# Antibody substitutions against a HIRAN domain-containing protein

The target, a HIRAN domain-containing protein from Betaproteobacteria: MRSALSALVLAFCAAAQAQPPEASVRLLVQRSTLAGYRHAEAKAVWAHLNPGDRLELWREPDNPHDGDAVRVAWNGRKLGYVPRAENAALAWAMDRGEVLHARISRMVEHRNGRRRLEFEVTIE

The starting Fv, with heavy chain (HC) and light chain (LC) each numbered sequentially: VH: DVQLQESGPGLVKPSQSLSLTCTVTGYSITSNNRWNWIRQFPGNELEWMGYISYSGSTNYNPSLKSRISITRDTSKNQFFLQLNPVTTEDTATYYCAREDSSGNPLDYWGQGTLVTVSA VL: DIKMTQSPSLMSASPGEKVTMTCSASSSIRTVYWYQQKPRSSPKPWIYLTSRLASGVPARFSGSGSGTSYSLTISSMEAEDAATYYCQQSIDDILTFGAGTKLEIK

Structure prediction before any mutation:
Amino acid sequence: MRSALSALVLAFCAAAQAQPPEASVRLLVQRSTLAGYRHAEAKAVWAHLNPGDRLELWREPDNPHDGDAVRVAWNGRKLGYVPRAENAALAWAMDRGEVLHARISRMVEHRNGRRRLEFEVTIE
Amino acid sequence: DVQLQESGPGLVKPSQSLSLTCTVTGYSITSNNRWNWIRQFPGNELEWMGYISYSGSTNYNPSLKSRISITRDTSKNQFFLQLNPVTTEDTATYYCAREDSSGNPLDYWGQGTLVTVSA
Amino acid sequence: DIKMTQSPSLMSASPGEKVTMTCSASSSIRTVYWYQQKPRSSPKPWIYLTSRLASGVPARFSGSGSGTSYSLTISSMEAEDAATYYCQQSIDDILTFGAGTKLEIK
Repeated sequence: MRSALSALVLAFCAAAQAQPPEASVRLLVQRSTLAGYRHAEAKAVWAHLNPGDRLELWREPDNPHDGDAVRVAWNGRKLGYVPRAENAALAWAMDRGEVLHARISRMVEHRNGRRRLEFEVTIE
Repeated sequence: DVQLQESGPGLVKPSQSLSLTCTVTGYSITSNNRWNWIRQFPGNELEWMGYISYSGSTNYNPSLKSRISITRDTSKNQFFLQLNPVTTEDTATYYCAREDSSGNPLDYWGQGTLVTVSA
Repeated sequence: DIKMTQSPSLMSASPGEKVTMTCSASSSIRTVYWYQQKPRSSPKPWIYLTSRLASGVPARFSGSGSGTSYSLTISSMEAEDAATYYCQQSIDDILTFGAGTKLEIK
């Protein structure tokens, strides 16, 4: 004659806050104009670019012209570089292992056919 | 924690095709980085073979360019090596490795898989 | 193409000794990477951008160099440092490795 008291209510509702896997804050670091590209070679790529598109940043510490070089690409295709005057802080951050993100913020085509691509860089 | 693991046949006959798979866990191969194949010969010499980037672009060692193809299946988070045709000189341990976009070390490597090319 | 030559191919050191190994490039480069490999293990990143230590690498390690001549130094040898060390360069997105320096404990 044993009372069954198997009514142990495990009320351990975890109040753990779910956070997204990429919960780090992305901070705007700078806005830059794309440098060092060839207009003729980029012609077909320009037609496919849109504001908001993701850009790839790739550190080029072995660049023969600039040890602080940061290459800018789209969809695996090289577009040019972060301007030399603006790349030192980005190179330094990348060399420390910081994760940088970039996206097109503005595109301008002048009446003379000259093109300007502006992009934003954020850091995690 | 990012992990890479190679898989595929350990024995291949000369003049056939070598096919290997790298399975990546803990990081999406489309999020960033370059996804590399490197091999190590029996004398311990390392040779970079090529990569596929997170965007799908490829680059190959010029010495292998006529025989190598690197592809991926983004839905399975895998990338692949194909080397065709092979000779006994392609006997090596094959590694896949991640190349970090910030400073560029090969920061995560698989455990390696030995491939023997023998009649 | 750039050839990386490591020297010596084999060396030994007693605990506490200073160790220096070299990596030479066939033409001028801007930076090198170093990897440590122990038997039956894959290489591990050790030093990147010539002089920066990878995560978890003890402070007794240092890297230096420029142009065609680069080195890895251990200020005071420890038994766990016995391994093979490879240098690597990446000019034009083509990676090449040295043949390695095998470091043994005496």

The structures and binding effects described here, however believable, were computed and not measured.

## 1. HC p.Asn104Ile

In the starting design, the first template, Asn104 of CDR-H3 rested against target Trp58. With isoleucine there, the antibody was predicted to bind more weakly. No reliable pose emerged, so the cause was uncertain, though the site may suit a polar amide better than a branched hydrocarbon.

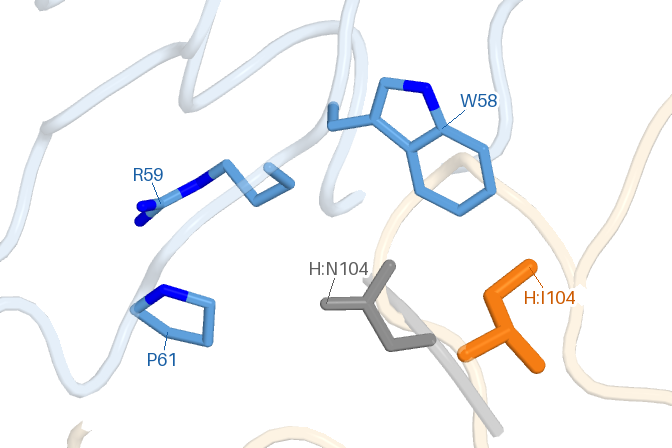
HC p.Asn104Ile near target Trp58, Arg59 and Pro61, with the old side chain gray, the new one orange and target residues blue. These views use one predicted model apiece and draw its polar contacts as dashes; the text follows the consensus of the predictions, so the two can differ.

## 2. LC p.Thr31Ile

Thr31 in CDR-L1 lay against target Pro61. Exchanging it for isoleucine was predicted to weaken binding. The complex could not be modelled with confidence; the extra bulk or the missing hydroxyl may have been responsible.

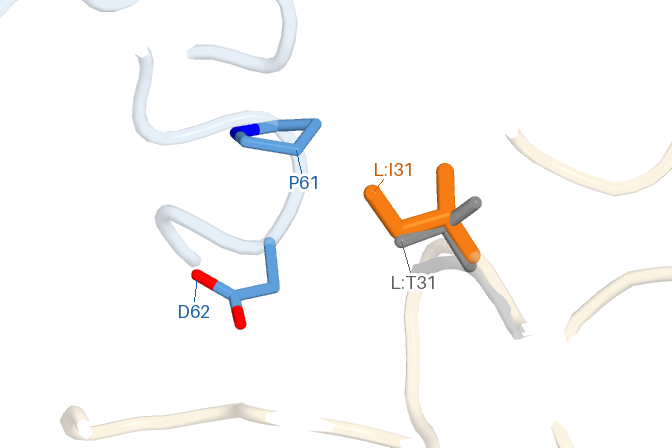
LC p.Thr31Ile overlaid on the template's pose, beside target Pro61 and Asp62.

## 3. HC p.Asn33His

Asn33 in CDR-H1 only grazed target Trp58. The histidine variant was predicted to bind much more tightly and became the template. His33 brushed both Trp58 and Val99 of the target. Its ring may have filled the space beside these hydrophobic residues better, although such light contacts hardly explained so large a gain.

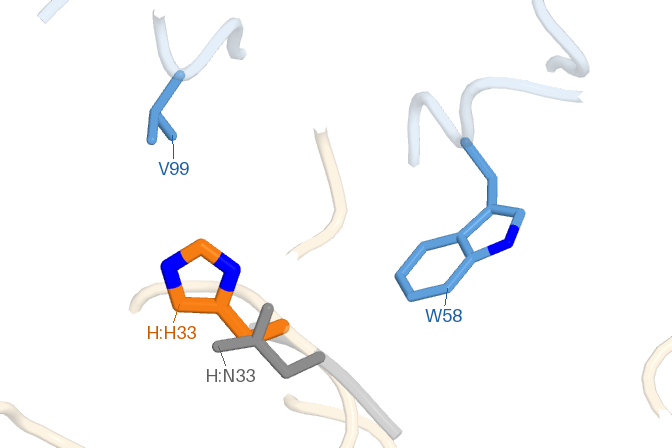
HC p.Asn33His with target Trp58 and Val99.

## 4. HC p.Tyr27Glu

Tyr27, also in CDR-H1, made marginal contact with target Glu124. The predicted effect of glutamate was strongly negative. Glu27 found no lasting partner on the target. Repulsion between the two acids was one possible reason, and losing an aromatic ring that supported the loop was another.

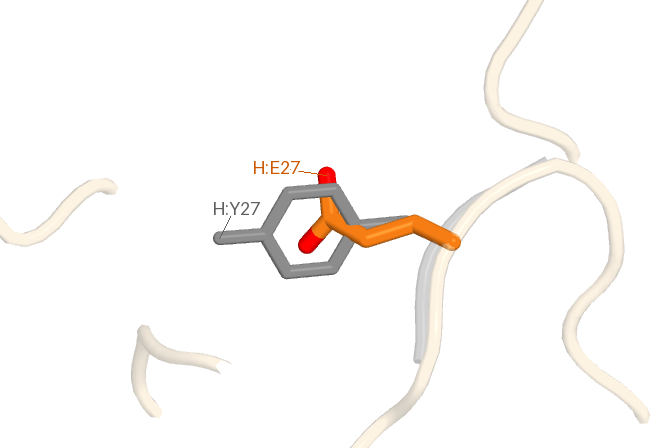
HC p.Tyr27Glu, with the template overlaid on the variant's pose and no target residue near enough to draw.

## 5. HC p.Ser55Lys

Ser55 in CDR-H2 hydrogen-bonded to target Glu56 and sat against target Asn75. Lysine in its place was predicted to bind far worse, and no dependable pose was found. Although lysine can pair with glutamate, its long chain probably could not reproduce serine's short-range bond.

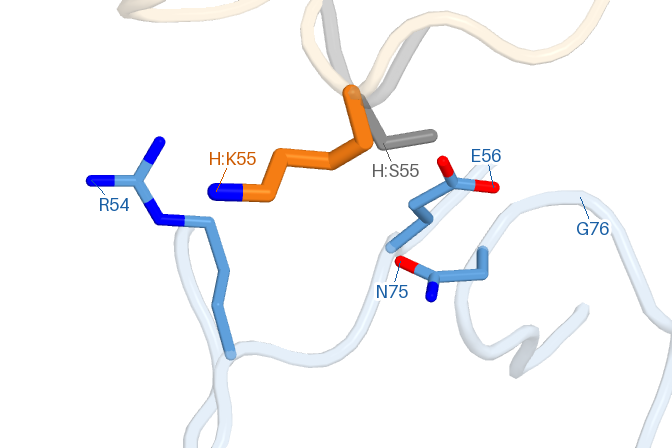
HC p.Ser55Lys overlaid on the template's pose, among target Arg54, Glu56, Asn75 and Gly76.

## 6. HC p.His33Gly

This substitution removed the ring that lightly touched target Trp58 and Val99. It was predicted to be highly damaging. Gly33 still skimmed Trp58, but the antibody shifted: HC Ser102 lost target Met94 and its bond to the Glu98 backbone, and HC Asn104 left target Trp58. Histidine outperformed both asparagine and glycine, suggesting that bulk here helped seat the neighboring loops.

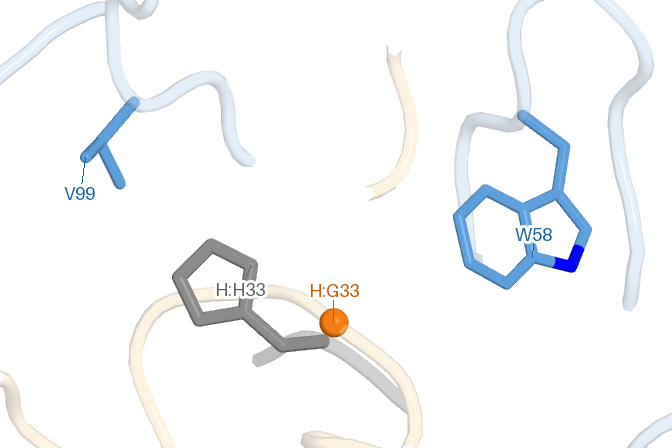
HC p.His33Gly beside target Trp58 and Val99.

## 7. HC p.Asn32Asp

Asn32 in CDR-H1 lay just within reach of target Val99, Leu100 and His101. Aspartate was predicted to weaken binding greatly, leaving no trustworthy pose. The two side chains have nearly the same shape, so the likely problem was the added charge or the loss of the amide's hydrogen-bond donor.

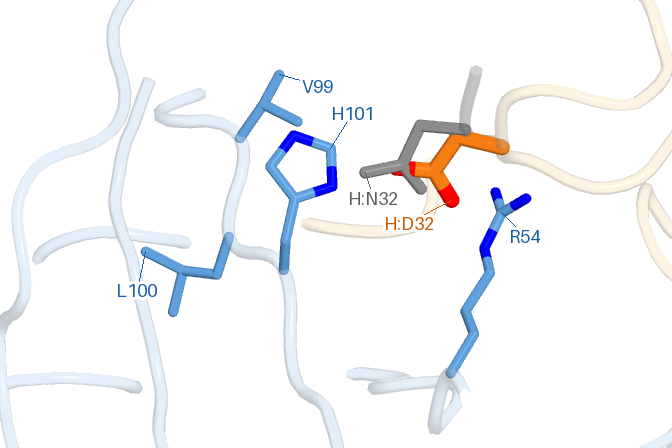
HC p.Asn32Asp near target Arg54, Val99, Leu100 and His101.

## 8. HC p.Ser55Asn

Here asparagine replaced the serine that bonded to target Glu56 and leaned on target Asn75. The variant was predicted to bind much more weakly, and its placement was uncertain. With both a charged and a neutral replacement faring badly, this position appeared to need serine's small size or precise hydroxyl geometry.

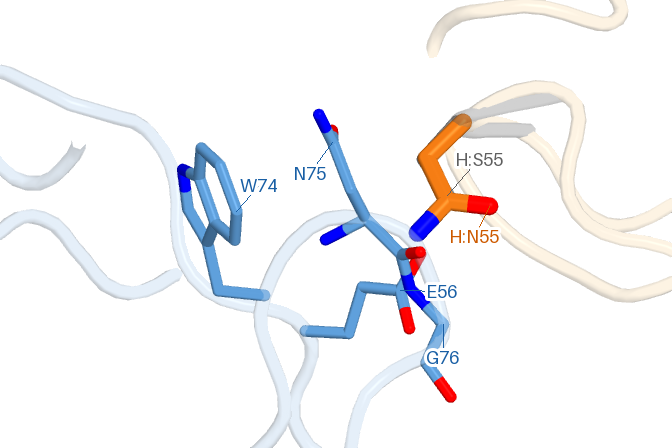
HC p.Ser55Asn overlaid on the template's pose, with target Glu56, Trp74, Asn75 and Gly76.

## 9. HC p.Ser53Asn

Ser53 in CDR-H2 had no consistent contact with the target. For asparagine, the predicted effect was sharply negative. Asn53 grazed target Glu56 and Gly76, while HC Ser55 lost its hydrogen bond to that glutamate. The larger side chain may have disturbed its neighbor, trading a useful bond for faint contacts.

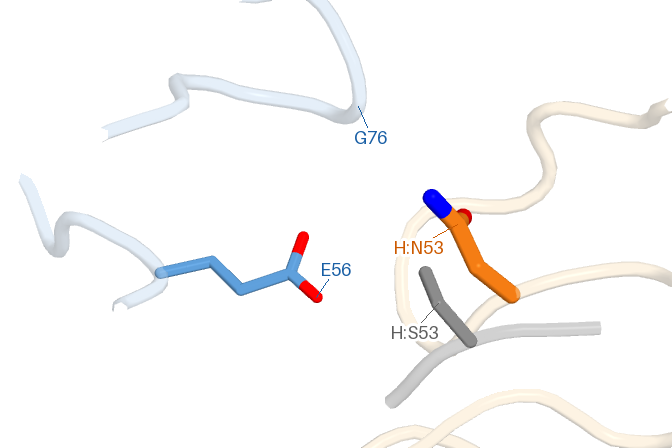
HC p.Ser53Asn with target Glu56 and Gly76.

## 10. HC p.Arg34Asn

Arg34 in CDR-H1 packed against target Trp58, close to the like charge of target Arg71. Asparagine was predicted to make the antibody bind far worse. Without a reliable pose the reason stayed tentative, but arginine's long, flat-tipped side chain on the indole ring may have been worth more than any relief from repulsion.

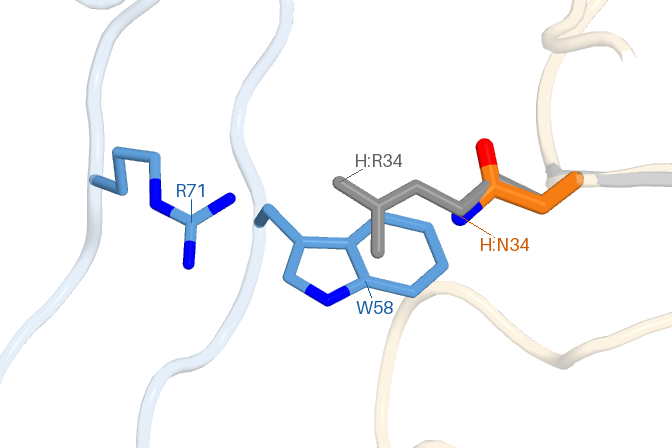
HC p.Arg34Asn overlaid on the template's pose, near target Trp58 and Arg71.

## 11. HC p.Asp100Thr

Asp100 in CDR-H3 made only glancing contact with target Trp58. Threonine was predicted to strengthen binding, and it joined HC His33 in the template. Thr100 had no persistent target contact, but the packing on target Trp58 changed: HC Ser53 and Tyr54 moved in as HC Glu99 and Asn104 withdrew. The benefit was probably indirect, perhaps from a resettled loop or one less negative charge.

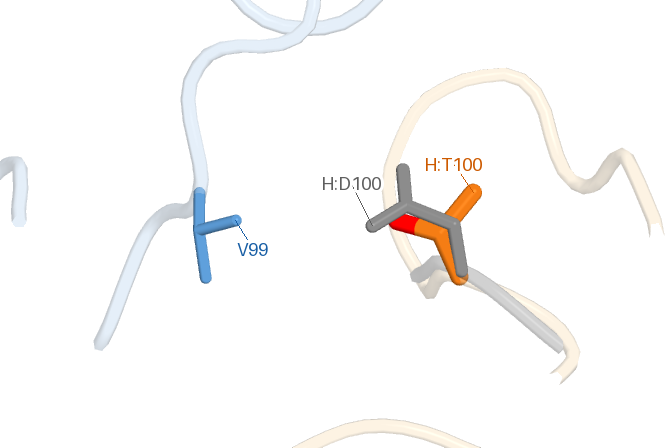
HC p.Asp100Thr near target Val99.

## 12. HC p.Ser101Ala

Ser101 in CDR-H3 pressed against target Trp58 and formed a backbone-to-backbone hydrogen bond with target Arg59. Trimming it to alanine was predicted to be very damaging. Ala101 kept both interactions, although HC Ser53 lost touch with target Trp58. The contacts explained little of the drop; the hydroxyl may have helped shape the loop.

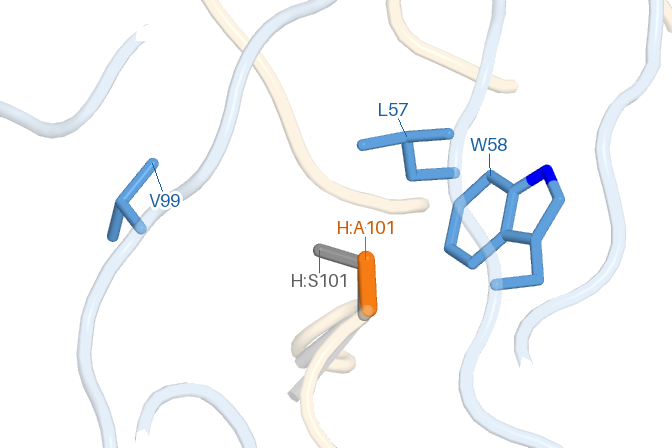
HC p.Ser101Ala among target Leu57, Trp58 and Val99.

## 13. LC p.Ser90Asp

Ser90 in CDR-L3 had hydrogen-bonded to target Asp62 at the start but only brushed it in this template. The aspartate variant was predicted to bind far more weakly. No convincing pose was obtained, and placing one carboxylate beside another was the most likely cause.

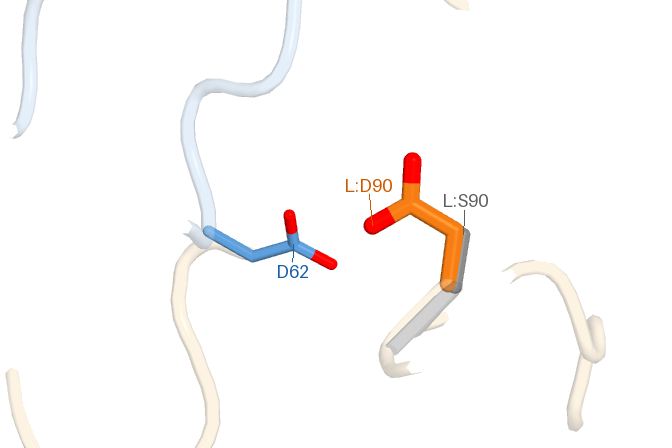
LC p.Ser90Asp overlaid on the template's pose, next to target Asp62.

## 14. HC p.Ser102Ala

Ser102 in CDR-H3 contacted target Met94 and hydrogen-bonded to the backbone of target Glu98. With alanine, the design was predicted to bind worse. Ala102 kept the methionine contact but lost the bond. LC Arg30 gained target Gly67, but HC Asn32 lost target His101 and its bond to the Leu100 backbone, and HC His33 lost target Val99. The hydroxyl seemed to help hold this target loop against the HC.

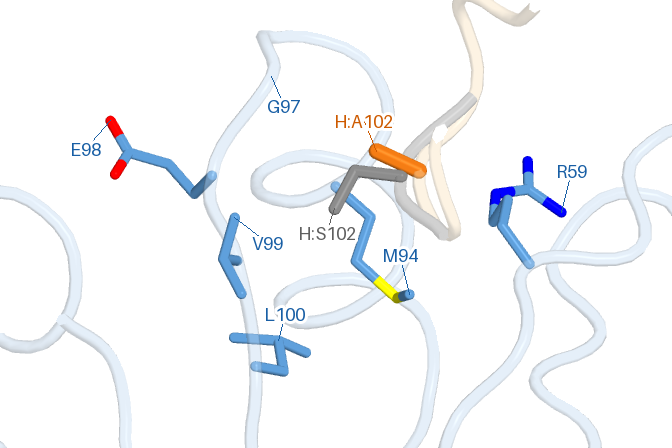
HC p.Ser102Ala with target Met94, Glu98, Val99 and Leu100.

## 15. LC p.Leu49Phe

Leu49 in CDR-L2 nestled against target Pro61 and Asp95. Phenylalanine was predicted to weaken binding substantially. Phe49 touched the same pair, yet HC Asn32 and His33 lost their packing on target His101 and Val99, respectively. The larger ring may have acted as a wedge, loosening the fit elsewhere.

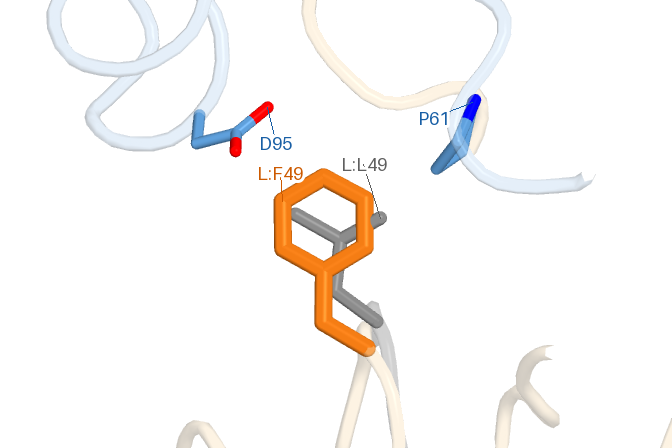
LC p.Leu49Phe against target Pro61 and Asp95.

## 16. HC p.Tyr54Phe

Tyr54 in CDR-H2 lay across target Arg54, Glu56 and Trp58. Changing it to phenylalanine was predicted to be advantageous, and the substitution was kept. Phe54 retained all three contacts, so these did not explain the gain. The ring apparently did the work, and dropping the hydroxyl may have spared the cost of shedding its bound water.

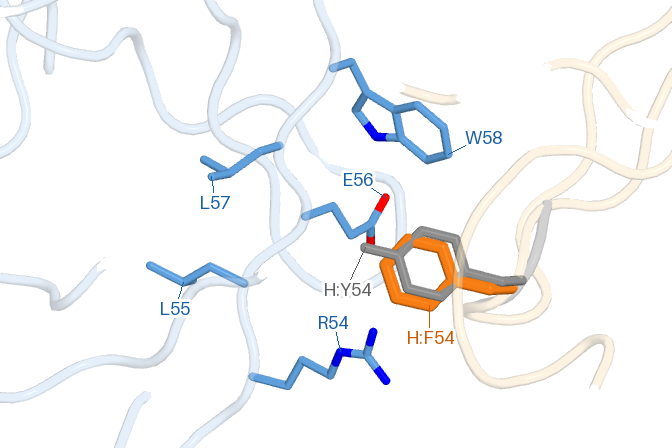
HC p.Tyr54Phe with target Arg54, Glu56 and Trp58.

## What the predictions favor

The best design combined HC p.Asn33His, p.Asp100Thr and p.Tyr54Phe. It had a confidently modelled interface and was predicted to bind much more tightly than the starting antibody.

Its sequence: VH: DVQLQESGPGLVKPSQSLSLTCTVTGYSITSNHRWNWIRQFPGNELEWMGYISFSGSTNYNPSLKSRISITRDTSKNQFFLQLNPVTTEDTATYYCARETSSGNPLDYWGQGTLVTVSA VL: DIKMTQSPSLMSASPGEKVTMTCSASSSIRTVYWYQQKPRSSPKPWIYLTSRLASGVPARFSGSGSGTSYSLTISSMEAEDAATYYCQQSIDDILTFGAGTKLEIK

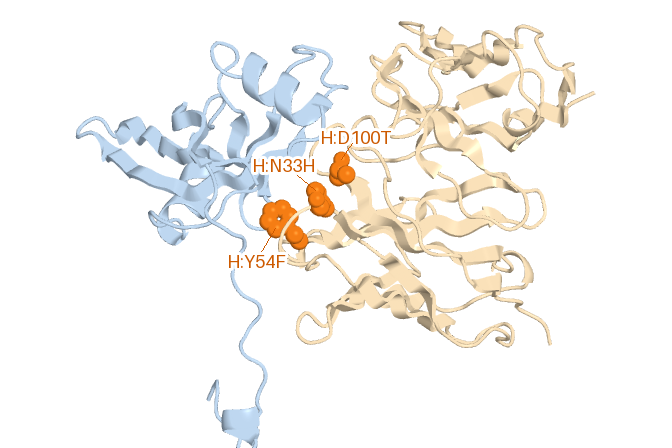
The final complex, with the target pale blue, the antibody pale orange and the substituted side chains as orange spheres.

The modelled interface centered on target Trp58, surrounded by HC Arg34, Ser53, Phe54 and Ser101. The predictions favored a long arginine at HC 34, a ring without a hydroxyl at HC 54, histidine at HC 33 against target Val99, and threonine over aspartate at HC 100.

Around that core, they favored compact, neutral hydrogen-bonding side chains. In the final model, HC Ser55 bonded to target Glu56, while HC Asn32, Ser102 and Asn104 reached the backbone of target Leu100, Glu98 and Arg59, respectively. HC Tyr27 bonded to target Glu124. In the LC, leucine suited position 49 beside target Pro61 and Asp95. Three untested LC residues added polar links: Arg30 and Tyr48 to the backbone of target Asn63 and Asp95, and Asp93 through a salt bridge with target Arg71.

The predictions argued against new acids at HC 27, HC 32 and LC 90, and against extra bulk at HC 53, HC 55, LC 31 and LC 49. They also disfavored isoleucine at HC 104, shrinking HC His33 or Arg34, and stripping the hydroxyl from HC Ser101 or Ser102.